These notes follow one antibody Fv, a paired heavy and light variable domain, as it was mutated against a DUF4926 domain-containing protein from Pseudomonadota. Both the structures and the verdicts on binding came from a computational model judging predicted interfaces; nothing here was measured.

Target sequence: MKPKINDVVRLICDMLGESLQAGALGVVVEEHSYPEEAYEIEFSSENGKTIAQLALLPNQFVLIAV

Starting design, heavy chain then light chain: VH: QVQLQESGPGLVKPSETLSLTCTVSGGSINSGENDWGWIRQPPGKGLEWIGSIYYGGLTFYNPSLKSRVTISVDTSKNQFSLKMNSMTAADTAVYYCARTEIGVDFDSKPQILTIITYWGQGTLVTVSS VL: QSALTQPPSVSGAPGQRVAISCTGSSANIGAGSFFHWYQQLPRTAPKLLIYGNNKRPSGVPDRFSGSQSGTSASLVITGLQPEDEADYFCQSYDFRLNSYVFGTGTKVTVL

The two are predicted to dock like this:
């Protein structure tokens, strides 16, 4: 199933440059198709502040909630 | 209706390894939509999350327990398991398996909810000589 | 990971109102967080009582309500009944550490 804006995703790999670990939960905020399929994911802290927002390839995360 | 049932020995000797299995019925463990977790409660005390598994095999753990905990899944049996090394008397507790529903609230911006929706009955594990 | 702080116990007579607080100890869990509540009747597993701060699952009486303000969540029981005598736990999630965090638990005694 293809990710859409507002879907919940979870990292399957560490993103050490962003201090994110595998298992981190994030929300799709943008979809990209060029130059390849990618998704802008926002990772927020418990108080709603953005931890990181970055473009991820489909093989770097799994879809959790639709 | 999803149901969870813990199984395993109720008595473990100090320094030995605890092994518990959770059998899931009424639903598939193989979906990426839920976390499947272990939570413990020492007698008369509070709840402590141990760790969880997602996406049929990926794991994350309570940092304070991570060094001695392994959680695994057997999708063909619809089961997930807990292994905890180096047990001591402080590890005496009721051990629960559980399923988490992950949802989104859209009040102002999308925010993630992690709700433990189903709990097993619990199994008492006593660590004693 | 610090547990969320709850009072150890509260009590009330039948028909009265009791409130249970649940407070984050740091910026880890606080304003903007969602809190969930579980009821644990004697010698039973916990059961979901309130989720998303203030929502009731099907089958939970409307005398149970929840709210969140600032860094704290609150569970309120109105019209207290003898069967409400139980332990109550709040729970939230630390998104930096990928960790479920429970409250210390509150025993409700019906007088």
């Amino acid at each position: 199933m293809k990710p859409k804006i507002n879907d919940v995703v979870r990292l399957i790999c560490d993103m050490l440059g962003e201090s994110l670990q595998a298992g981190a939960l994030g929300v799709v905020v943008e979809e990209h198709s060029y130059p390849e399929e990618a998704y802008e994911i926002e990772f927020s802290s418990e108080n709603g502040k953005t931890i990181a927002q970055l473009a991820l390839l489909p093989n770097q995360f799994v879809l959790i909630a639709v | 209706q999803v149901q969870l049932q813990e199984s395993g020995p109720g008595l473990v000797k100090p320094s030995e390894t605890l092994s518990l299995t959770c059998t899931v019925s009424g639903g598939s463990i193989n979906s990426g939509e839920n976390d499947w977790g272990w939570i413990r409660q020492p007698p008369g005390k509070g709840l402590e999350w141990i760790g969880s598994i997602y996406y049929g095999g990926l794991t994350f753990y309570n940092p304070s327990l991570k060094s001695r905990v392994t959680i695994s899944v057997d999708t063909s049996k619809n089961q997930f398991s807990l292994k905890m090394n180096s047990m001591t008397a402080a590890d005496t507790a009721v051990y629960y398996c559980a399923r988490t529903e992950i949802g989104v609230d859209f009040d102002s911006k999308p925010q993630i909810l992690t709700i433990i929706t189903y709990w097993g009955q619990g199994t008492l594990v006593t660590v004693s000589s | 990971q610090s547990a969320l702080t709850q009072p150890p116990s509260v009590s009330g007579a039948p028909g009265q109102r009791v409130a249970i607080s649940c407070t984050g100890s740091s910026a880890n869990i606080g304003a903007g967080s969602f809190f969930h509540w579980y009821q644990q009747l004697p010698r039973t597993a916990p059961k979901l009582l309130i989720y998303g701060n203030n929502k009731r699952p099907s089958g939970v009486p409307d005398r149970f309500s929840g709210s969140q303000s600032g860094t704290s969540a609150s569970l309120v029981i109105t019209g207290l009944q003898p069967e409400d005598e139980a332990d109550y736990f709040c729970q939230s999630y630390d998104f930096r550490l990928n960790s479920y965090v429970f409250g210390t638990g509150t025993k409700v005694t019906v007088l």

Residues are numbered sequentially along each chain, not by an antibody numbering scheme.

The starting design sat on a patch of target strands with a greasy centre and a charged rim. Heavy I112, in the third heavy loop, packed on target V8, L25, G26 and V27, and its neighbour I102 packed on L25 and I64. Heavy D35 formed a salt bridge with target R10, while heavy K109 formed one with target E42. From the light chain, S33 hydrogen-bonded to E46, F95 packed on L25, S45 and E46, and R96 packed on I51.

Each design below was compared with the parent sequence, meaning the best design up to that point.

## Design 1: heavy G32→S + heavy T114→V

Heavy G32, in the first loop, lightly touched target I64. Heavy T114, in the third loop, grazed L25. Together, the mutations likely made a tighter binder than the parent sequence, and the pair was carried forward. S32 now reached L63 and A65 as well as I64, still lightly, and V114 kept its slight contact with L25. Valine is less polar than threonine, which may have suited leucine, but contacts this small don't explain the gain.

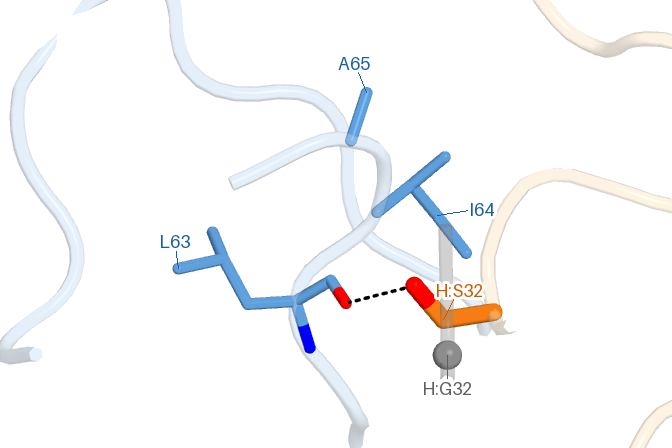
Heavy G32→S beside target L63, I64 and A65, with the old side chain in gray, the new one in orange and the target's residues in blue. Throughout, dashed lines are the polar contacts of just the one model drawn; the description keeps to bonds found in a majority of the models.

## Design 2: light N98→L

Light N98, in the third light loop, made slight contact with target Q21, A22, G23 and A24. For the N98→L variant, the interface with the target was predicted to bind better, and L98 joined the parent sequence. The leucine packed on Q21, G23 and A24. This mutation stood alone, so the gain was its own; a nonpolar side chain probably suited this small, largely uncharged stretch better than a polar one.

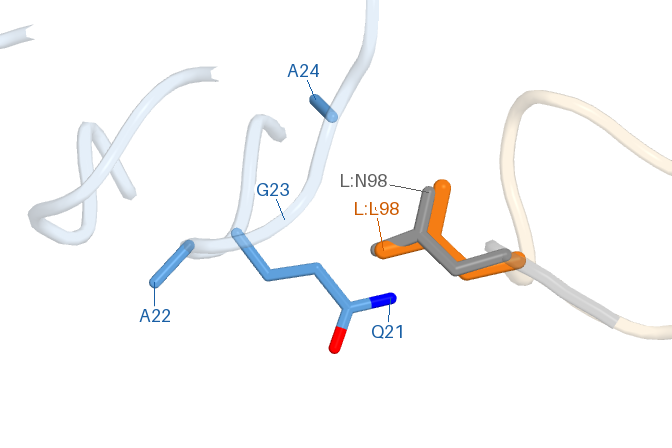
Light N98→L beside target Q21, A22, G23 and A24.

## Design 3: heavy I102→Q + light A31→G

Heavy I102 packed on target L25 and I64, and light A31 lightly touched N47. With both mutations introduced, the predicted affinity of the binder for the target fell sharply, so the parent sequence stayed. Q102 still packed on L25 and I64, G31 still brushed N47, and heavy K109 regained its salt bridge with E42. A likely reason is that glutamine put a polar group against two greasy residues, though the glycine was not tested separately.

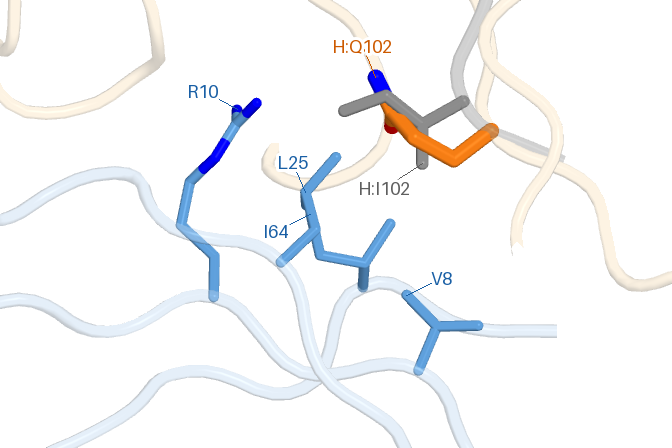
Heavy I102→Q beside target V8, R10, L25 and I64.

## Design 4: heavy Q111→R

Heavy Q111, in the third loop, had no steady contact with the target. The arginine likely made the binder neither tighter nor looser than the parent sequence, which was kept. R111 hydrogen-bonded to the backbone of target E46, and K109 again bridged to E42. Two new polar contacts brought no predicted gain, perhaps because such groups give up water to form them.

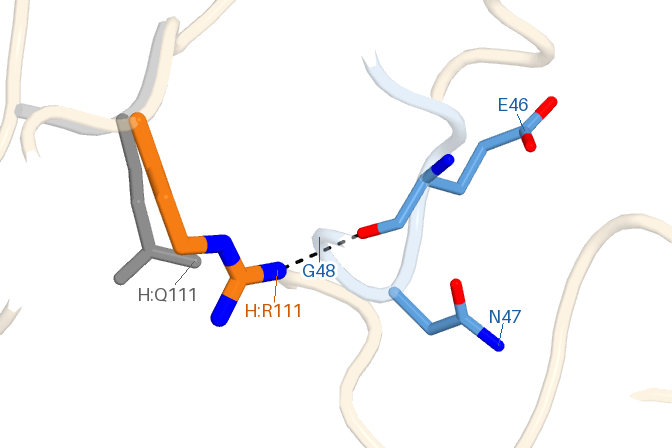
Heavy Q111→R beside target E46, N47 and G48.

## Design 5: heavy Y54→E + heavy I102→A + light L97→F

Heavy Y54, in the second loop, lightly touched target R10 and V62. Heavy I102 packed on L25 and I64, and light L97 grazed Q21. For this triple variant, the interface was predicted to bind far worse, and the parent sequence stood. E54 gained a salt bridge with R10, but A102 made only slight contacts with V8, L25, I64 and V66, and F97 had none that held. The smaller alanine probably left the greasy centre poorly filled, though three mutations share the blame.

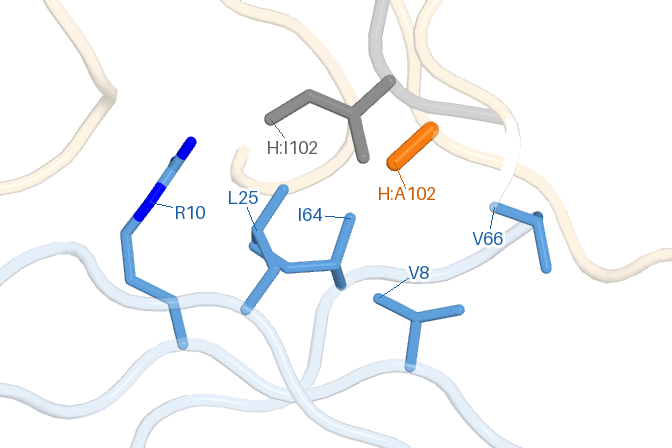
Heavy I102→A beside target V8, R10, L25, I64 and V66.

## Design 6: light G30→E

Light G30, in the first light loop, made no steady contact with the target. With G30→E introduced, the predicted affinity held steady, and the mutation was not carried forward. E30 hydrogen-bonded to target S45, and K109 bridged to E42. The new hydrogen bond apparently added little; the contacts don't say why.

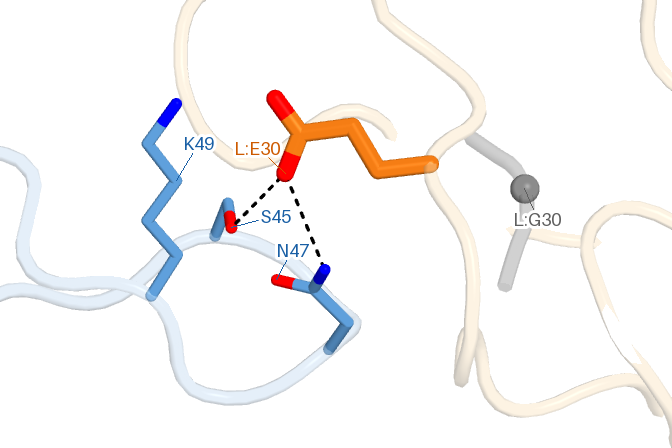
Light G30→E beside target S45, N47 and K49.

## Design 7: light L97→Y

Light L97 lightly touched target Q21. Tyrosine here likely made the binder neither tighter nor looser than the parent sequence, which remained in place. Y97 touched Q21 just as lightly. With so little contact before or after, this position probably had little influence on its own.

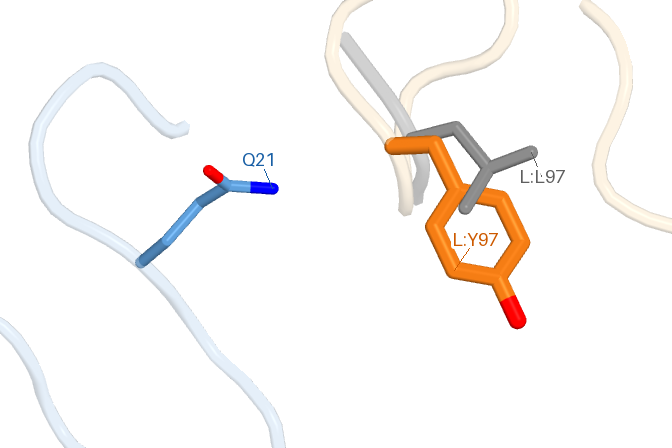
Light L97→Y beside target Q21.

## Design 8: light F95→Y

Light F95 packed on target L25, S45 and E46. For the F95→Y variant, the interface was predicted to bind no differently, and phenylalanine stayed in the parent sequence. Y95 packed on S45 alone. Tyrosine keeps the aromatic ring and adds a hydroxyl, a modest change that this partly polar spot seemed to accept.

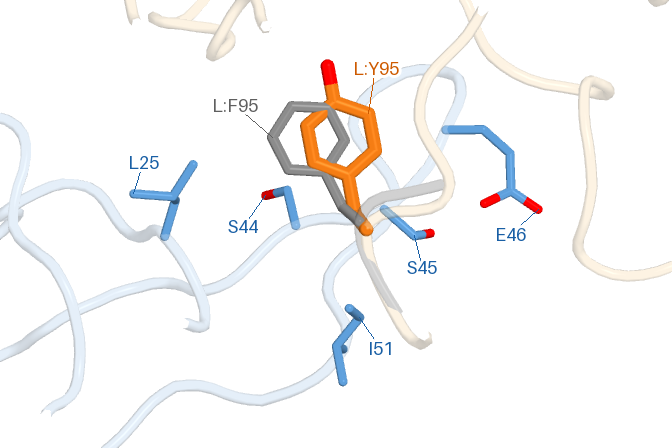
Light F95→Y beside target L25, S44, S45, E46 and I51.

## Design 9: heavy Y54→H + heavy V114→P + light A27→Y

Heavy Y54 lightly touched target R10 and V62, and heavy V114 grazed L25. Light A27, in the first light loop, hydrogen-bonded to N47 through its own backbone. With these three mutations introduced, the predicted affinity fell, and none was kept. H54 hydrogen-bonded to R10, P114 still grazed L25, and Y27 lost the contact with N47. That loss may have contributed, but the three effects can't be separated.

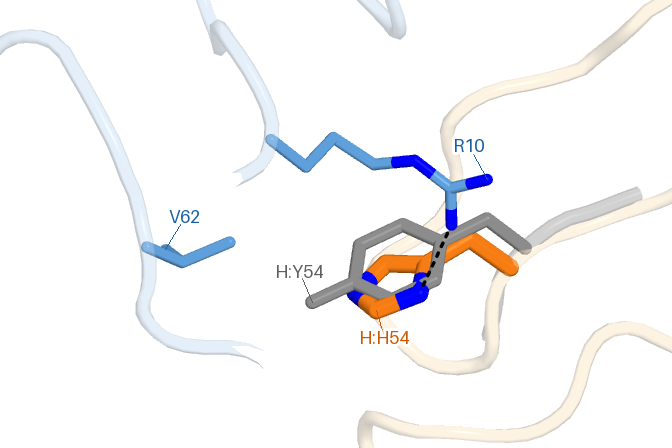
Heavy Y54→H beside target R10 and V62.

## Design 10: heavy S32→I + light N28→R + light S92→V

Heavy S32 packed on target I64 and hydrogen-bonded to the backbone of A65. Light N28 lightly touched E46 and N47, and light S92 touched nothing steadily. The trio likely made the binder neither tighter nor looser, and the parent sequence went on unchanged. I32 packed on I64 and A65, R28 only brushed E46, and V92 stayed out of contact. Nonpolar packing may have made up for the lost hydrogen bond at position 32.

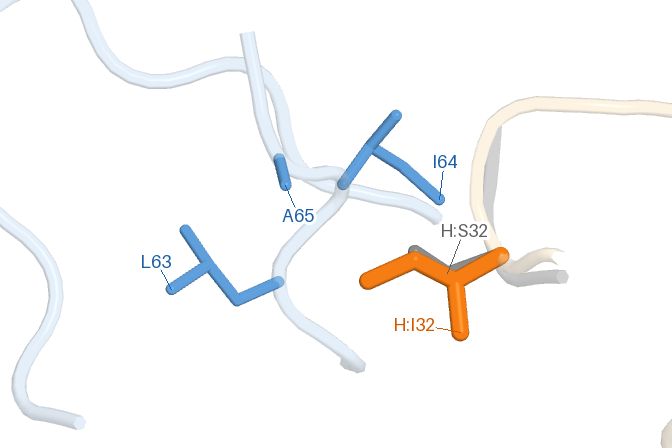
Heavy S32→I beside target L63, I64 and A65.

## Design 11: heavy L58→W + heavy I102→E + light S33→T

Heavy L58, in the second loop, packed on target A22, and heavy I102 packed on L25 and I64. Light S33 packed on E46 and shared a backbone-to-backbone hydrogen bond with it. For this variant, the interface was predicted to bind far worse, and the parent sequence held its place. W58 packed on I12 instead. E102 formed a salt bridge with R10 while still packing on L25 and I64, and T33 hydrogen-bonded to the backbone of E46. Placing a charge against greasy residues probably cost more than the salt bridge returned, though the other two mutations may also have hurt.

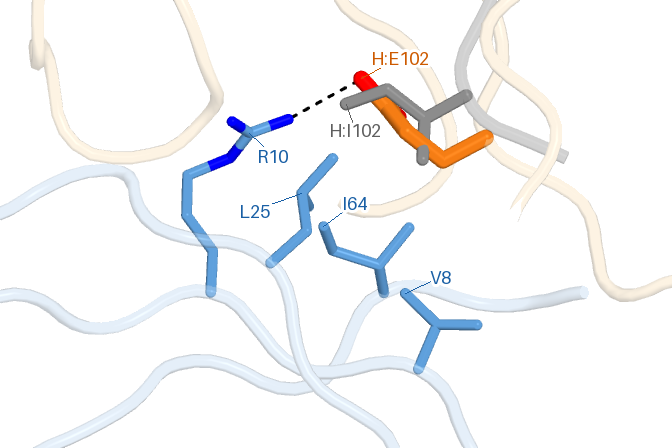
Heavy I102→E beside target V8, R10, L25 and I64.

## Design 12: heavy V114→F + light F34→I + light F95→Y

Heavy V114 grazed target L25, light F34 had no steady contact, and light F95 packed on L25, S45 and E46. With the three mutations introduced, the predicted affinity fell sharply, and the parent sequence was retained. F114 packed on L25, I34 stayed out of contact, and Y95 packed on S45 and E46. Since F95→Y alone had changed little, the loss more likely involved F114, I34 or the combination. Phenylalanine may simply have been too large at 114.

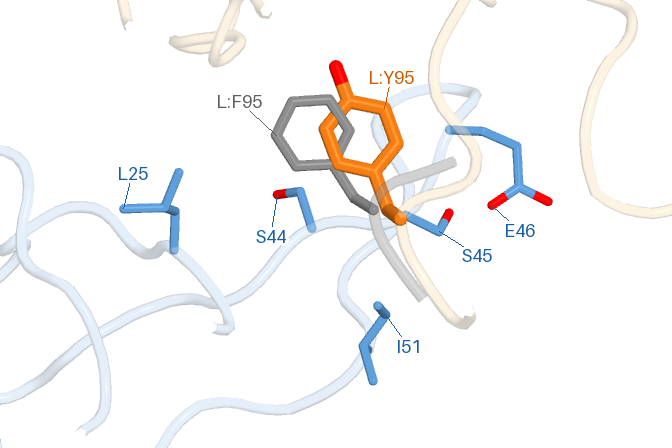
Light F95→Y beside target L25, S44, S45, E46 and I51.

## Design 13: heavy E33→R + light G30→E

Heavy E33, in the first loop, lightly touched target I64 and A65, while light G30 had no steady contact. The pair likely made the binder neither tighter nor looser than the parent sequence, which stayed. R33 lightly touched I64, A65 and V66; E30 packed on N47 and hydrogen-bonded to it. Heavy V104 lost its packing on V8, which may have offset these additions.

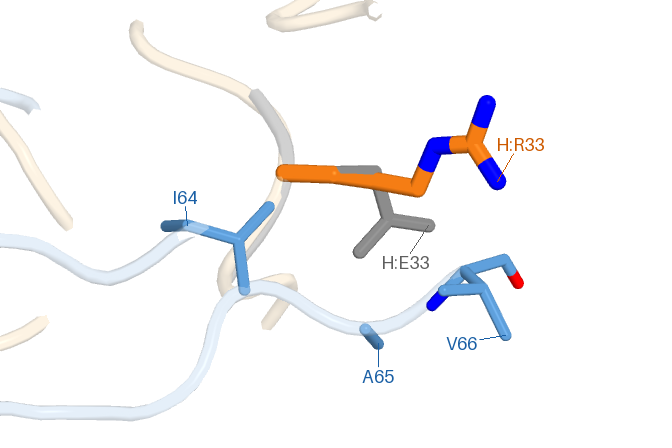
Heavy E33→R beside target I64, A65 and V66.

## Design 14: heavy D35→K + light F95→W

Heavy D35 held its salt bridge with target R10, and light F95 packed on L25, S45 and E46. For this double variant, the interface was predicted to bind far worse, so neither mutation was kept. The whole binder shifted on the target: K35 bridged to E46, W95 packed on K49, and I102 lost its packing on I64. Lysine and R10 are both positive, so the swap turned an attraction into a likely repulsion. The tryptophan's share is unknown.

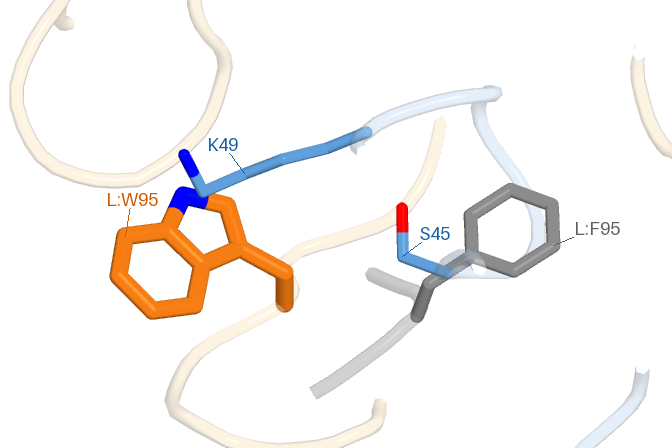
Light F95→W beside target S45 and K49, with the old binder laid onto the new pose.

## Design 15: heavy V114→P + light L98→N

Heavy V114 grazed target L25, and light L98 packed on Q21, G23 and A24. With both mutations introduced, the predicted affinity fell sharply, and the parent sequence kept its valine and leucine. P114 still grazed L25, while N98 hydrogen-bonded to the backbone of A22. Part of the loss was to be expected, because N98→L alone had helped; the proline may account for more.

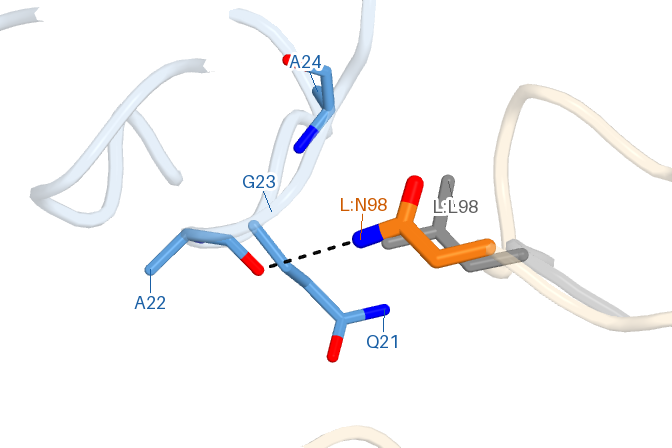
Light L98→N beside target Q21, A22, G23 and A24.

## Design 16: light S33→T + light F95→N

Light S33 packed on target E46 and shared a backbone-to-backbone hydrogen bond with it; light F95 packed on L25, S45 and E46. The pair likely made a looser binder than the parent sequence, which was kept. T33 still packed on E46 and hydrogen-bonded to its backbone. N95 packed on L25 and hydrogen-bonded to the backbones of L25 and S44. Losing the aromatic ring at 95 probably mattered, since tyrosine, which keeps it, had been tolerated there, but T33 can't be ruled out.

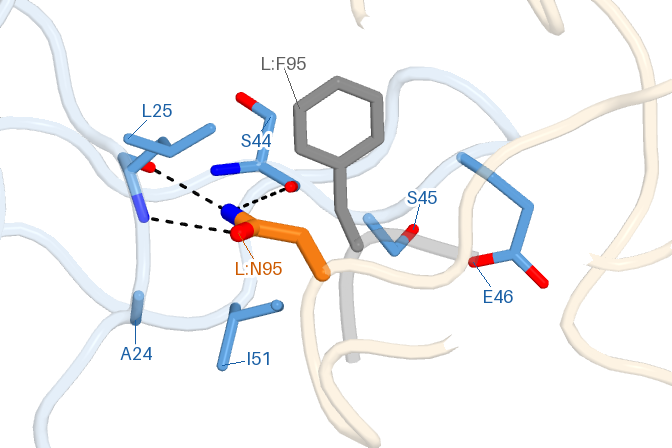
Light F95→N beside target A24, L25, S44, S45, E46 and I51.

## Design 17: heavy S32→T + heavy V104→R + light G32→R

Heavy S32 packed on target I64 and hydrogen-bonded to the backbone of A65. Heavy V104, in the third loop, packed on V8, and light G32 lightly touched E46 and N47. For this variant, the interface was predicted to bind no differently, and the parent sequence stayed. T32 packed on V62, and light R32 packed on G48. Heavy R104 formed a salt bridge with D7, hydrogen-bonded to the backbone of N6, and packed on V8 and V66. Gains and losses may have cancelled, but the contacts can't settle it.

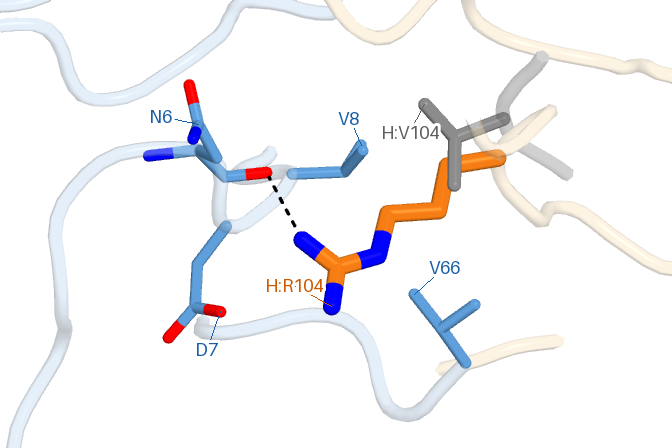
Heavy V104→R beside target N6, D7, V8 and V66.

## Design 18: heavy E33→R + heavy F106→R + light Y100→F

Heavy E33 lightly touched target I64 and A65, heavy F106 lightly touched N6, and light Y100 had no steady contact. With these three mutations introduced, the predicted affinity rose, and all three entered the parent sequence. R33 packed on V66, R106 hydrogen-bonded to the backbone of N6, and F100 stayed out of contact. Arginine may suit the polar N6 better than phenylalanine did, but no single mutation can claim the gain.

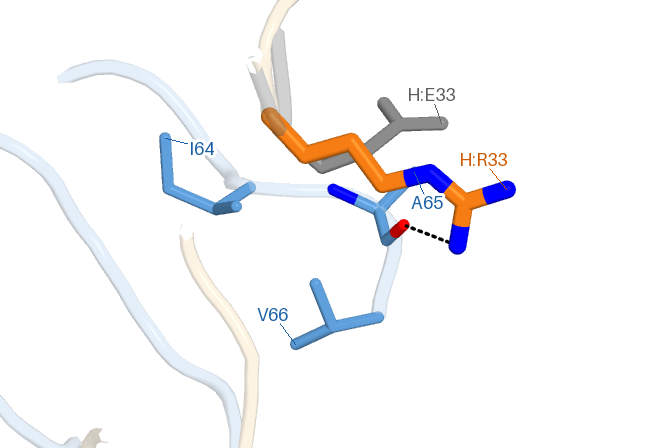
Heavy E33→R beside target I64, A65 and V66.

This last design was the overall best, predicted to bind far better than the starting one. It carried heavy S32, R33, R106 and V114, and light L98 and F100.

Final design, heavy chain then light chain: VH: QVQLQESGPGLVKPSETLSLTCTVSGGSINSSRNDWGWIRQPPGKGLEWIGSIYYGGLTFYNPSLKSRVTISVDTSKNQFSLKMNSMTAADTAVYYCARTEIGVDRDSKPQILVIITYWGQGTLVTVSS VL: QSALTQPPSVSGAPGQRVAISCTGSSANIGAGSFFHWYQQLPRTAPKLLIYGNNKRPSGVPDRFSGSQSGTSASLVITGLQPEDEADYFCQSYDFRLLSFVFGTGTKVTVL

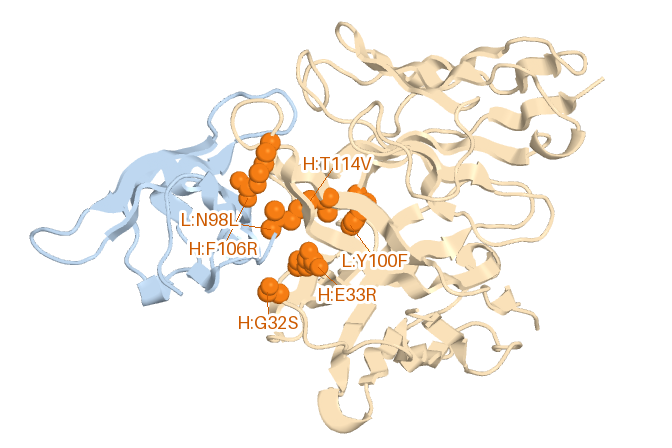
The whole final complex, with the target in pale blue, the binder in pale orange and the side chains that differ from the start as orange spheres.

## What this target wants from a binder

The predictions favored a greasy centre. Heavy I102 against target L25 and I64 is the clearest case: glutamine, alanine and glutamate each appeared in a much weaker design, always with other mutations. A bulky nonpolar side chain is the safest choice there. Light L98, over Q21, G23 and A24, has the firmest support, since leucine beat asparagine by itself.

Around that centre, heavy D35 matched the positive charge of target R10, and a lysine there should be avoided, although it was tested only alongside another mutation. Light 95 favored an aromatic ring of moderate size: tyrosine was tolerated, while asparagine and tryptophan appeared in weaker designs. At heavy 114, valine did well; proline and phenylalanine came only with losses, never alone.

Other positions were forgiving. Heavy 32 accepted serine, threonine and isoleucine, and light G30→E changed little. Heavy R33 and R106 belonged to the best design, but R33 had brought no gain when paired with light E30.

Finally, a new polar contact was a poor guide to success. The salt bridge between heavy K109 and target E42 appeared in neutral and much weaker designs alike. The predictions favored keeping the greasy centre filled and the charges matched before adding hydrogen bonds at the rim.